# Mutating a nanobody against a DUF1223 domain-containing protein

The target was a DUF1223 domain-containing protein from Burkholderiaceae.

Target sequence: MRPSSASALFAICISLCAASANAASGNTCSASSPAHRAALVELYTSEGCNSCPPADNWLGALDHARRTDTIVPLALHVDYWDNRAWKDRFAQAAFTTRQQQLTSAGSGHVVYTPEIFVGGKELRDWSSDASFESRIKQLNSETPLADIHIDGHPSAPGHIAFNASFTARKNLPDDVVAYAAVYENQLVSAVNGGENNGATLHHDRVVRQWIGPIRLTEGRAQLSGDYASDAMRFGVVAFVERGTNGEVLQVAELASCGG

Starting nanobody, numbered sequentially along the chain: EVQLVESGGGLVQAGGFLRLSCELRGSTISNYVMAWFRQAPGKEREFVAGMNPLKQYAEFVKGRFTISRDNAKSTVYLQMSSLKPEDTAIYFCARGDSSGDPGYPDDLAYWGRGTQVTVSS

Predicted complex (target, then binder):
């Protein structure tokens, strides 16, 4: 019946506009970066790494307990543990490349798993509550150099299209780049090969799409993408960092978009 | 009783080649971080190459040294080419678990006794 409502093109405007106006209001989602510098927490991990599950569980617990405007966690699966016995379906070569870039910009010389970066800087003692909270407090006390806004809206049946807008606040360095990531929650893998053979692994915040980098031009940038409309599973993170050293200057997250 | 036994060191002229071997006894090399370090007289041990399973190199040997492995022999190799007098050192093989940073000595639980490499000018 309702598909012919597109055919009620002149009379359905009110009913469609009421549903679309309410649907545009009710289906449109947005988020803005906070007034303080939020902490991006990046876990580099793999289903093929037998020392990684405790870090995976830590990130999941952090996500459940986190302060939504202070900490933004993501899990990035690297590809260098993949072999014929087990292939991590979440692994992307781009995450190995990013891990290498962050490591070379810092004091480290090699990549490993599990490895955690907070604000683009490695935190070797991530499992120490005192060390972790100290780093978060330090970042959250700082004024961000950019503002980030994310809009989401329906695009196709079962999908959300998003736009991430990045705006420099002041004297932004000329090496700043922007990224967006689509993450997925509530993932379960029954591992039947490799080092974790026989384990049931649970993952949250796993990056499924990686978008960017793009430079800010005249203090502005935009990134866009599309993802499945399942607010319990998917969300978007957008952030900016210094291209030369990987320092994350601000983060925003659009969670619970869609239905 | 995991043991790492290095071999293949020796005296070589500048510009020469050597292949170091590290045999792992009492275990396998599969699923472990393997690394080569070196220590020149009067200096601290320094990272040379690592494998986890990604092959990684210190900047001062990039393009000249290659790490590799032979799982059937439980052996890790360091192929050294274009050797320089400053490469003169004792070379150590080390192993850590998969959670370790191969560039951080405290993460490597097992060490060989080393093999001497001497590069004459």
């Amino acid at each position: 019946m309702r598909p012919s409502s597109a055919s009620a093109l002149f009379a359905i405007c009110i009913s469609l506009c009421a549903a679309s106006a309410n649907a545009a209001s009710g289906n449109t989602c947005s988020a803005s970066s906070p007034a303080h510098r939020a902490a991006l927490v990046e876990l580099y991990t793999s289903e093929g790494c037998n020392s990684c599950p405790p870090a995976d569980n830590w990130l999941g617990a952090l996500d459940h307990a986190r302060r939504t405007d202070t900490i933004v966690p993501l899990a990035l699966h690297v590809d260098y543990w993949d072999n014929r016995a087990w292939k991590d379906r979440f692994a992307q070569a781009a995450f190995t490349t990013r891990q290498q870039q962050l490591t070379s910009a810092g004091s480290g010389h090699v990549v490993y798993t599990p490895e955690i970066f907070v604000g683009g800087k490695e935190l070797r003692d991530w499992s120490s509550d005192a060390s972790f909270e100290s780093r978060i407090k330090q970042l959250n006390s700082e004024t961000p150099l950019a503002d980030i806004h994310i809009d989401g809206h329906p695009s196709a049946p079962g999908h959300i299209a998003f736009n991430a807008s990045f705006t420099a606040r002041k004297n932004l360095p000329d090496d700043v780049v922007a990224y967006a990531a689509v993450y997925e929650n509530q993932l379960v893998s029954a591992v039947n090969g490799g080092e974790n053979n026989g384990a049931t692994l649970h993952h949250d915040r796993v990056v499924r799409q990686w978008i960017g980098p793009i430079r800010l031009t005249e203090g502005r940038a935009q990134l866009s993408g599309d993802y499945a409309s399942d607010a319990m599973r998917f969300g978007v993170v957008a952030f900016v960092e210094r291209g030369t050293n990987g320092e994350v200057l601000q983060v925003a997250e659009l969670a619970s978009c869609g239905g | 009783e995991v043991q790492l036994v290095e071999s293949g060191g020796g005296l070589v002229q500048a510009g020469g080649f050597l292949r170091l071997s590290c045999e792992l006894r009492g275990s396998t090399i599969s699923n472990y971080v393997m690394a080569w370090f070196r220590q020149a007289p009067g200096k601290e041990r320094e990272f040379v190459a690592g494998m986890n399973p990604l092959k990684q190199y210190a900047e001062f040997v990039k393009g000249r040294f290659t790490i590799s492995r032979d799982n059937a022999k439980s052996t890790v190799y360091l192929q050294m080419s274009s050797l320089k007098p400053e490469d003169t050192a004792i070379y150590f093989c080390a192993r850590g678990d998969s959670s370790g940073d191969p560039g951080y000595p405290d993460d490597l639980a097992y060490w060989g006794r080393g093999t001497q490499v001497t590069v004459s000018s």

All complexes were computed models, so every outcome is a prediction rather than a measurement.

## Asn52Met

Asn52, in the binder's CDR2, hydrogen-bonded to the backbone of target Val111. Replacing it with methionine was predicted to boost binding greatly, and this variant became the running best.

Met52 gave up the hydrogen bond and lay against target Val110, suggesting that a flexible, nonpolar side chain suited this loop. CDR3 contacts changed too: binder Pro102 met target Tyr112, while binder Asp101 lost its salt bridge to target Arg124.

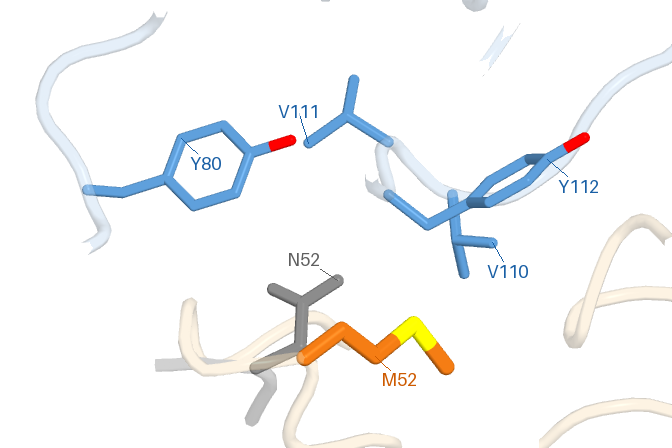
Asn52Met, with the old side chain in gray, the new one in orange, and target Tyr80, Val110, Val111 and Tyr112 in blue. Only one of the repeated predictions is pictured each time, with dashes for its possible hydrogen bonds; the discussion ignores those that don't recur across predictions.

## Tyr104Phe

In CDR3, Tyr104 rested on target Arg124 and hydrogen-bonded to the backbone of target Ser107. The mutation to phenylalanine was predicted to be neutral and was not kept.

Phe104 lost the hydrogen bond but touched target Gly108 and His109 as well as Arg124, so the added packing may have offset the missing hydroxyl.

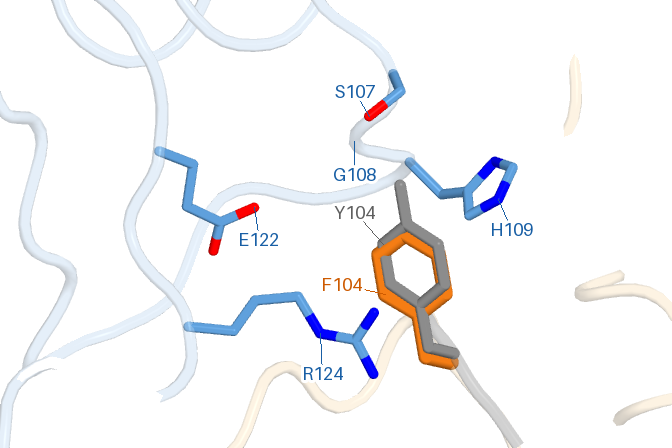
Tyr104Phe beside target Ser107, Gly108, His109, Glu122 and Arg124.

## Gly100Tyr

Gly100, also in CDR3, only grazed target Tyr112 and Arg124. With tyrosine in its place, the modelled interaction got much weaker, and glycine stayed.

The new ring merely brushed target Tyr112, while neighbouring binder Asp101 lost its packing against target Glu122 and Arg124. The added bulk probably disturbed the loop without finding a useful surface.

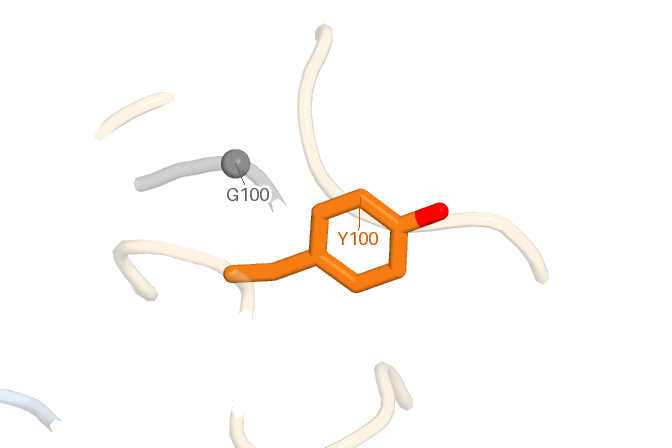
Gly100Tyr, with the old binder superposed on the new pose.

## Leu54Ser and Asp107Tyr

This variant put serine in place of CDR2 Leu54, which leaned on target Tyr80, and tyrosine in place of CDR3 Asp107, which formed a salt bridge with target Arg124. The pair was predicted to be strongly deleterious and was discarded.

The binder could not be placed reliably, leaving no new contacts to read. Losing the hydrophobic contact, the charge pair or both could have been responsible.

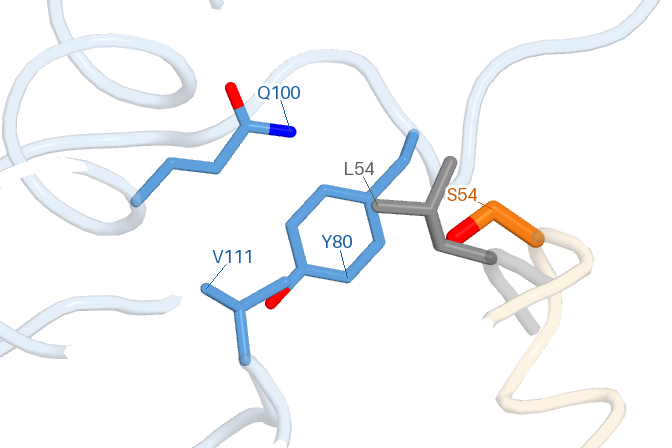
Leu54Ser with target Tyr80, Gln100 and Val111.

## Gln56Ile

Gln56 in CDR2 lay across target Val110 and Val111 and hydrogen-bonded to the latter's backbone. Isoleucine here was predicted to diminish binding sharply, so the running best stood.

No dependable pose emerged. Isoleucine is nonpolar like the valines, but its side chain cannot form a hydrogen bond and branches close to the main chain. Glutamine's reach and amide probably mattered.

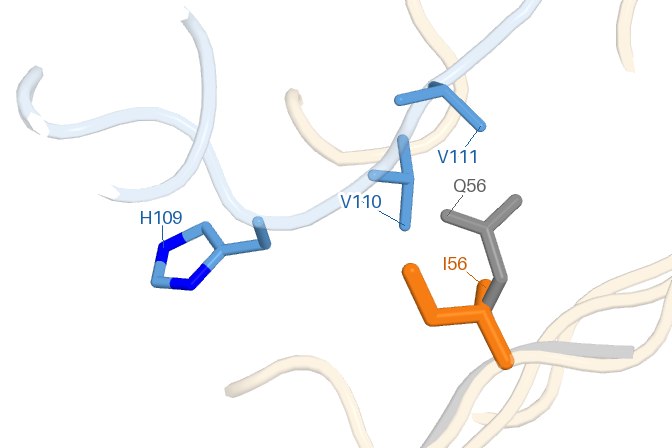
Gln56Ile overlaid on the earlier design's pose, with target His109, Val110 and Val111.

## Gly100Leu

Binder Gly100, with its faint contacts to target Tyr112 and Arg124, was next changed to leucine. The modelled interaction weakened greatly, and the mutation was dropped.

Like tyrosine, leucine hardly reached target Tyr112, and binder Pro102 lost its contact with that ring. Binder Asp101 regained its salt bridge to target Arg124, but this did not compensate. With aromatic and aliphatic replacements faring alike, the loop seemed to need glycine's small size or backbone freedom.

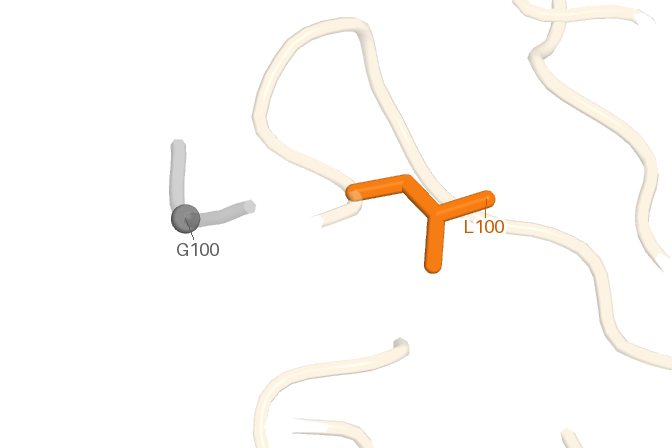
Gly100Leu, with the old binder aligned to the new pose.

## Tyr32Lys and Asp101Leu

CDR1 Tyr32, which scarcely reached target Glu195, became lysine. CDR3 Asp101, which sat against target Tyr112, Glu122 and Arg124, close to the like charges of Glu115 and Glu122, became leucine. Together they were predicted to be highly deleterious, and neither was retained.

Removing an acid from acidic surroundings might have been expected to help, but the model gave no trustworthy arrangement, and the two effects could not be separated.

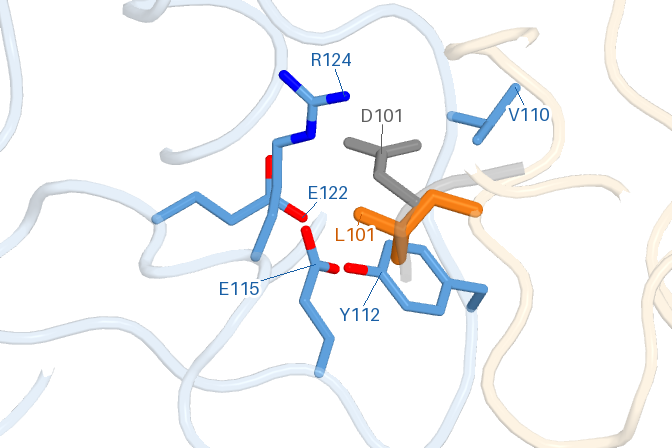
Asp101Leu placed on the earlier design's pose, among target Val110, Tyr112, Glu115, Glu122 and Arg124.

## Asp101Phe

Here binder Asp101 alone, still against target Tyr112, Glu122 and Arg124, was changed to phenylalanine. This was predicted to diminish binding, and aspartate remained.

Phe101 made only glancing contact with target Tyr112 and Arg124. Although some packing appeared elsewhere, binder Met52 came off target Val110, and binder Gln56 stopped packing against target Val111. Any relief of charge repulsion apparently did not make up for a poorly seated ring.

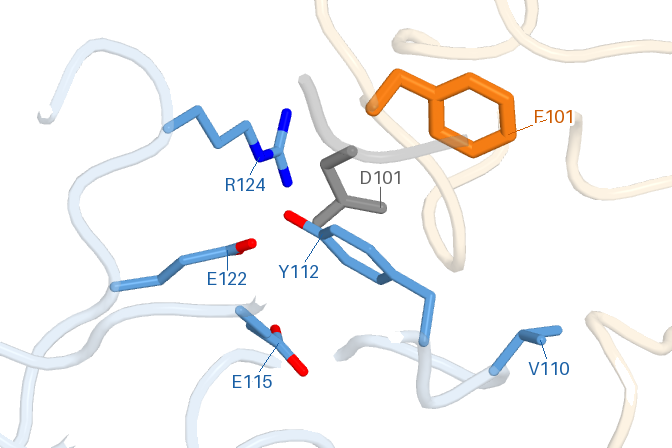
Asp101Phe with target Val110, Tyr112, Glu115, Glu122 and Arg124.

## Pro53Lys

Pro53 in CDR2 nestled against target Tyr80 and Trp81. Lysine was predicted to be beneficial, and it joined Met52 in the running best.

Lys53 touched the same two rings, but the pose shifted. Binder Asn31 left target Glu195 and hydrogen-bonded to target Asn50, and binder Val33 gained contact with target Val110 and Tyr112, while binder Met52 left Val110. Lysine's long aliphatic stem and positive tip can both suit aromatic faces, although freeing the backbone from proline may have mattered as much.

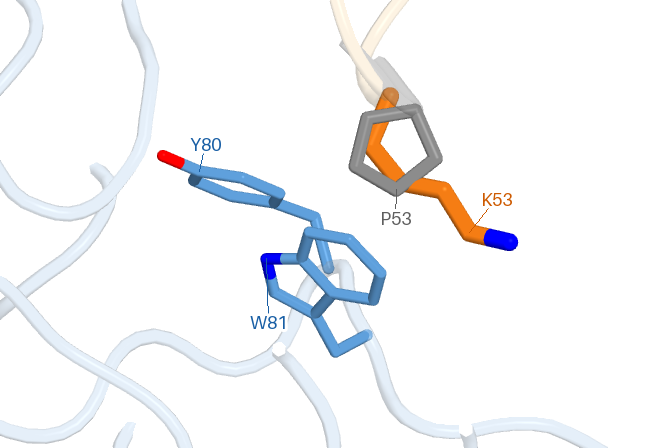
Pro53Lys next to target Tyr80 and Trp81.

## Asp101Asn

In the shifted pose, binder Asp101 hydrogen-bonded to the backbone of target His109 and Val110 and rested against Val110. Changing it to asparagine made the modelled interaction weaker, so the running best was unchanged.

Asn101 lost those backbone bonds, instead touching target Tyr112 and hydrogen-bonding to target Glu122. Since the two side chains are nearly the same size, the carboxylate itself appeared to be important.

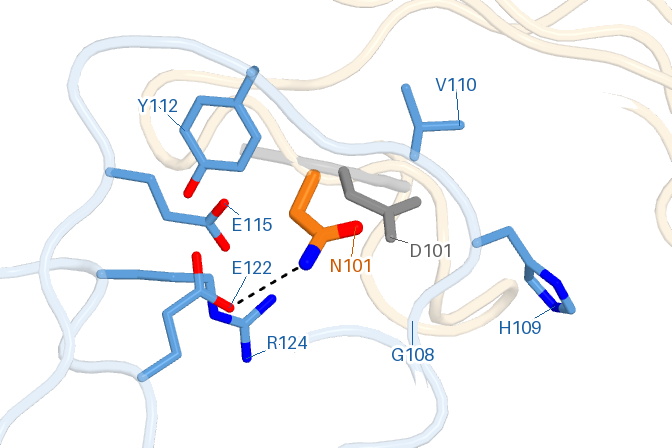
Asp101Asn amid target residues including His109, Val110, Tyr112 and Glu122.

## Val33Thr

Val33 in CDR1 contacted target Val110 and Tyr112. Threonine, similar in shape but more polar, left predicted binding about the same and was not adopted.

Thr33 kept only the Val110 contact, while binder Asp101 gained a backbone hydrogen bond to target Arg124. A small branched side chain seemed sufficient here.

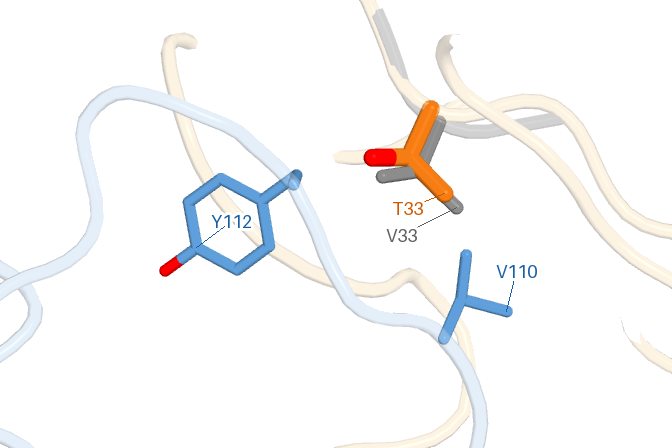
Val33Thr beside target Val110 and Tyr112.

## Asn31Thr

Asn31 in CDR1 hydrogen-bonded to target Asn50 and lay against target Ser51. Its mutation to threonine was predicted to be neutral, and asparagine stayed.

Thr31 just skimmed Ser51, and binder Asp101 again gained a backbone hydrogen bond to target Arg124. Either the Asn50 bond contributed little or the new bond offset its loss.

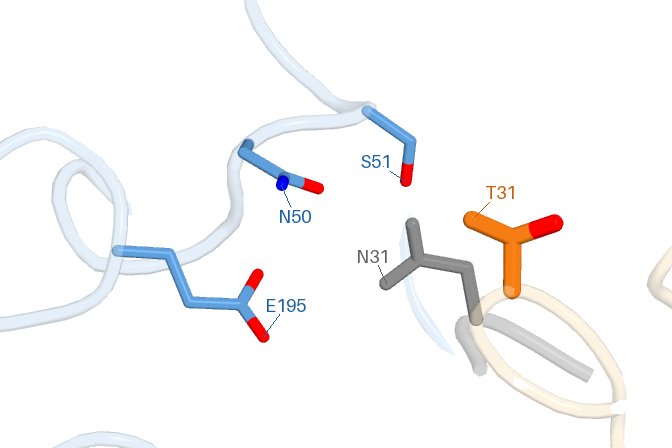
Asn31Thr with target Asn50, Ser51 and Glu195.

## Val33Tyr and Gly100Phe

Tyrosine replaced binder Val33, which sat on target Val110 and Tyr112, and phenylalanine replaced binder Gly100, which lightly touched Tyr112. The modelled interaction became far weaker, and both mutations were left behind.

The binder's placement was too uncertain to interpret. The earlier variants at position 100 made phenylalanine a plausible cause, but Tyr33 was never tested alone.

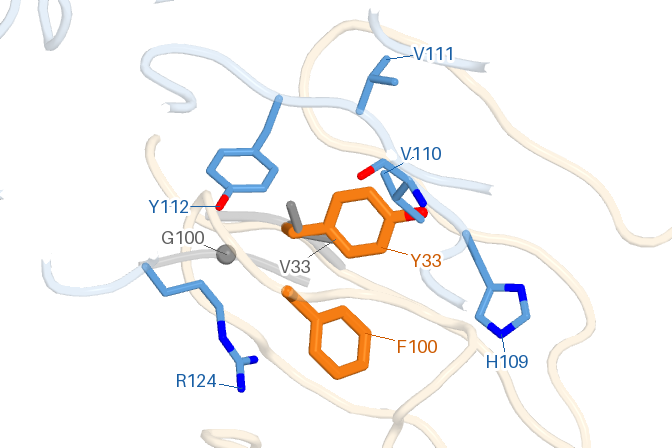
Val33Tyr and Gly100Phe on the earlier design's pose, with target His109, Val110, Val111, Tyr112 and Arg124.

## Leu54Tyr and Tyr104Met

Binder Leu54, now against target Tyr80 and Val111, became tyrosine, while binder Tyr104, against target Ser107 and Arg124, became methionine. The combination was predicted to diminish binding severely and was not carried forward.

No reliable complex was available to explain why. Crowding at position 54 and loss of the ring at position 104 were both possible.

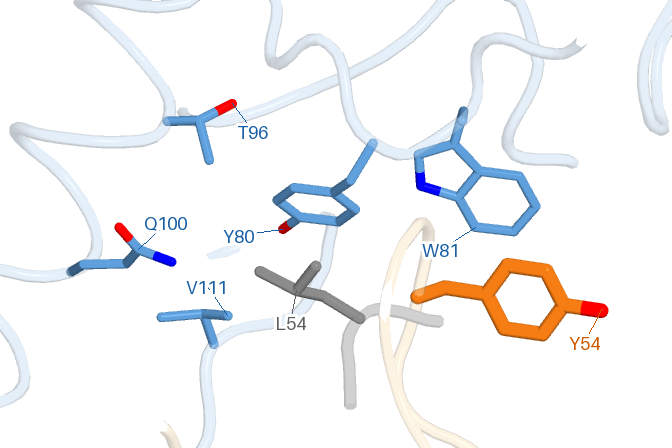
Leu54Tyr with target Tyr80, Trp81, Thr96, Gln100 and Val111.

## Lys55Glu and Asp107Glu

CDR2 Lys55 had no persistent target contact, and CDR3 Asp107 now only just reached target Arg124. Changing both to glutamate was predicted to boost binding, and the variant became the running best.

Glu55 likewise found no steady partner, whereas Glu107 formed a salt bridge with Arg124. The extra methylene plausibly supplied the reach needed in the shifted pose. However, the charge reversal at position 55 could also have contributed, and no variant separated the two.

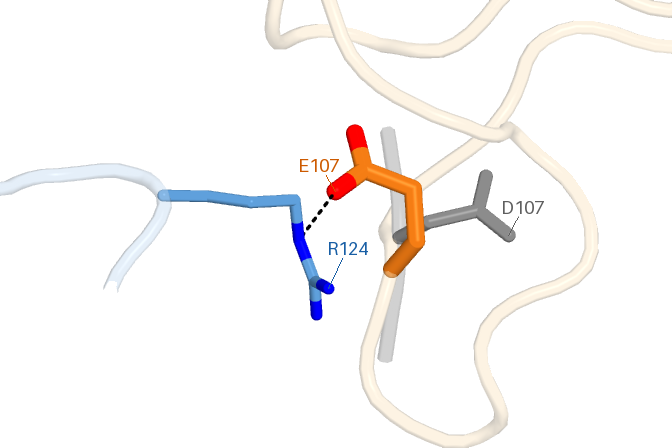
Asp107Glu with target Arg124.

## Asn52Met, Pro53Lys, Lys55Glu and Asp107Glu together

The overall best design carried these four mutations. It had a confidently modelled interface and was predicted to bind far better than the starting nanobody.

Final sequence: EVQLVESGGGLVQAGGFLRLSCELRGSTISNYVMAWFRQAPGKEREFVAGMMKLEQYAEFVKGRFTISRDNAKSTVYLQMSSLKPEDTAIYFCARGDSSGDPGYPDELAYWGRGTQVTVSS

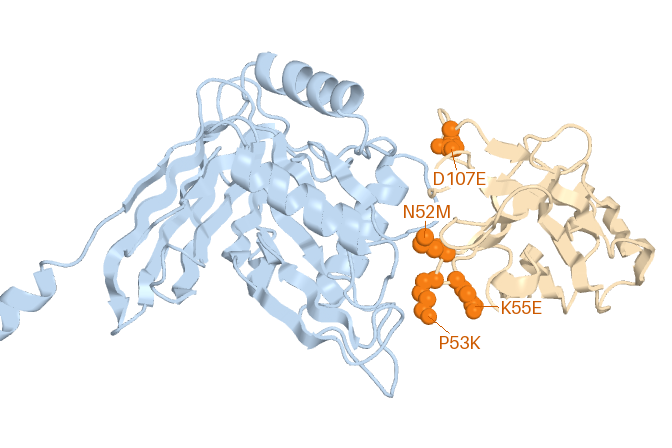
The whole final complex, with the target in pale blue, the binder in pale orange and the side chains that differ from the start as orange spheres.

## What the predictions favored

The predictions favored a binder that held the target's His109 to Tyr112 loop through both packing and backbone hydrogen bonds. Binder Val33, framework Phe47 and Met52 supplied nonpolar surface, with threonine tolerated at position 33. The Gln56 amide and Asp101 carboxylate supplied the hydrogen bonds.

At target Tyr80 and Trp81, the models preferred lysine to proline at binder position 53, with Leu54 alongside. Target Arg124 was best met by an aromatic ring at binder position 104 and by the acids Asp106 and Glu107, although Glu107 was only tested together with Glu55. Neither the binder's Tyr104 hydroxyl nor its Asn31 amide appeared essential.

The predictions argued against bulk at binder Gly100, isoleucine at position 56, and a hydrophobic or neutral replacement for Asp101. They also disfavored replacing Leu54 with serine or tyrosine, though that evidence came only from paired mutations.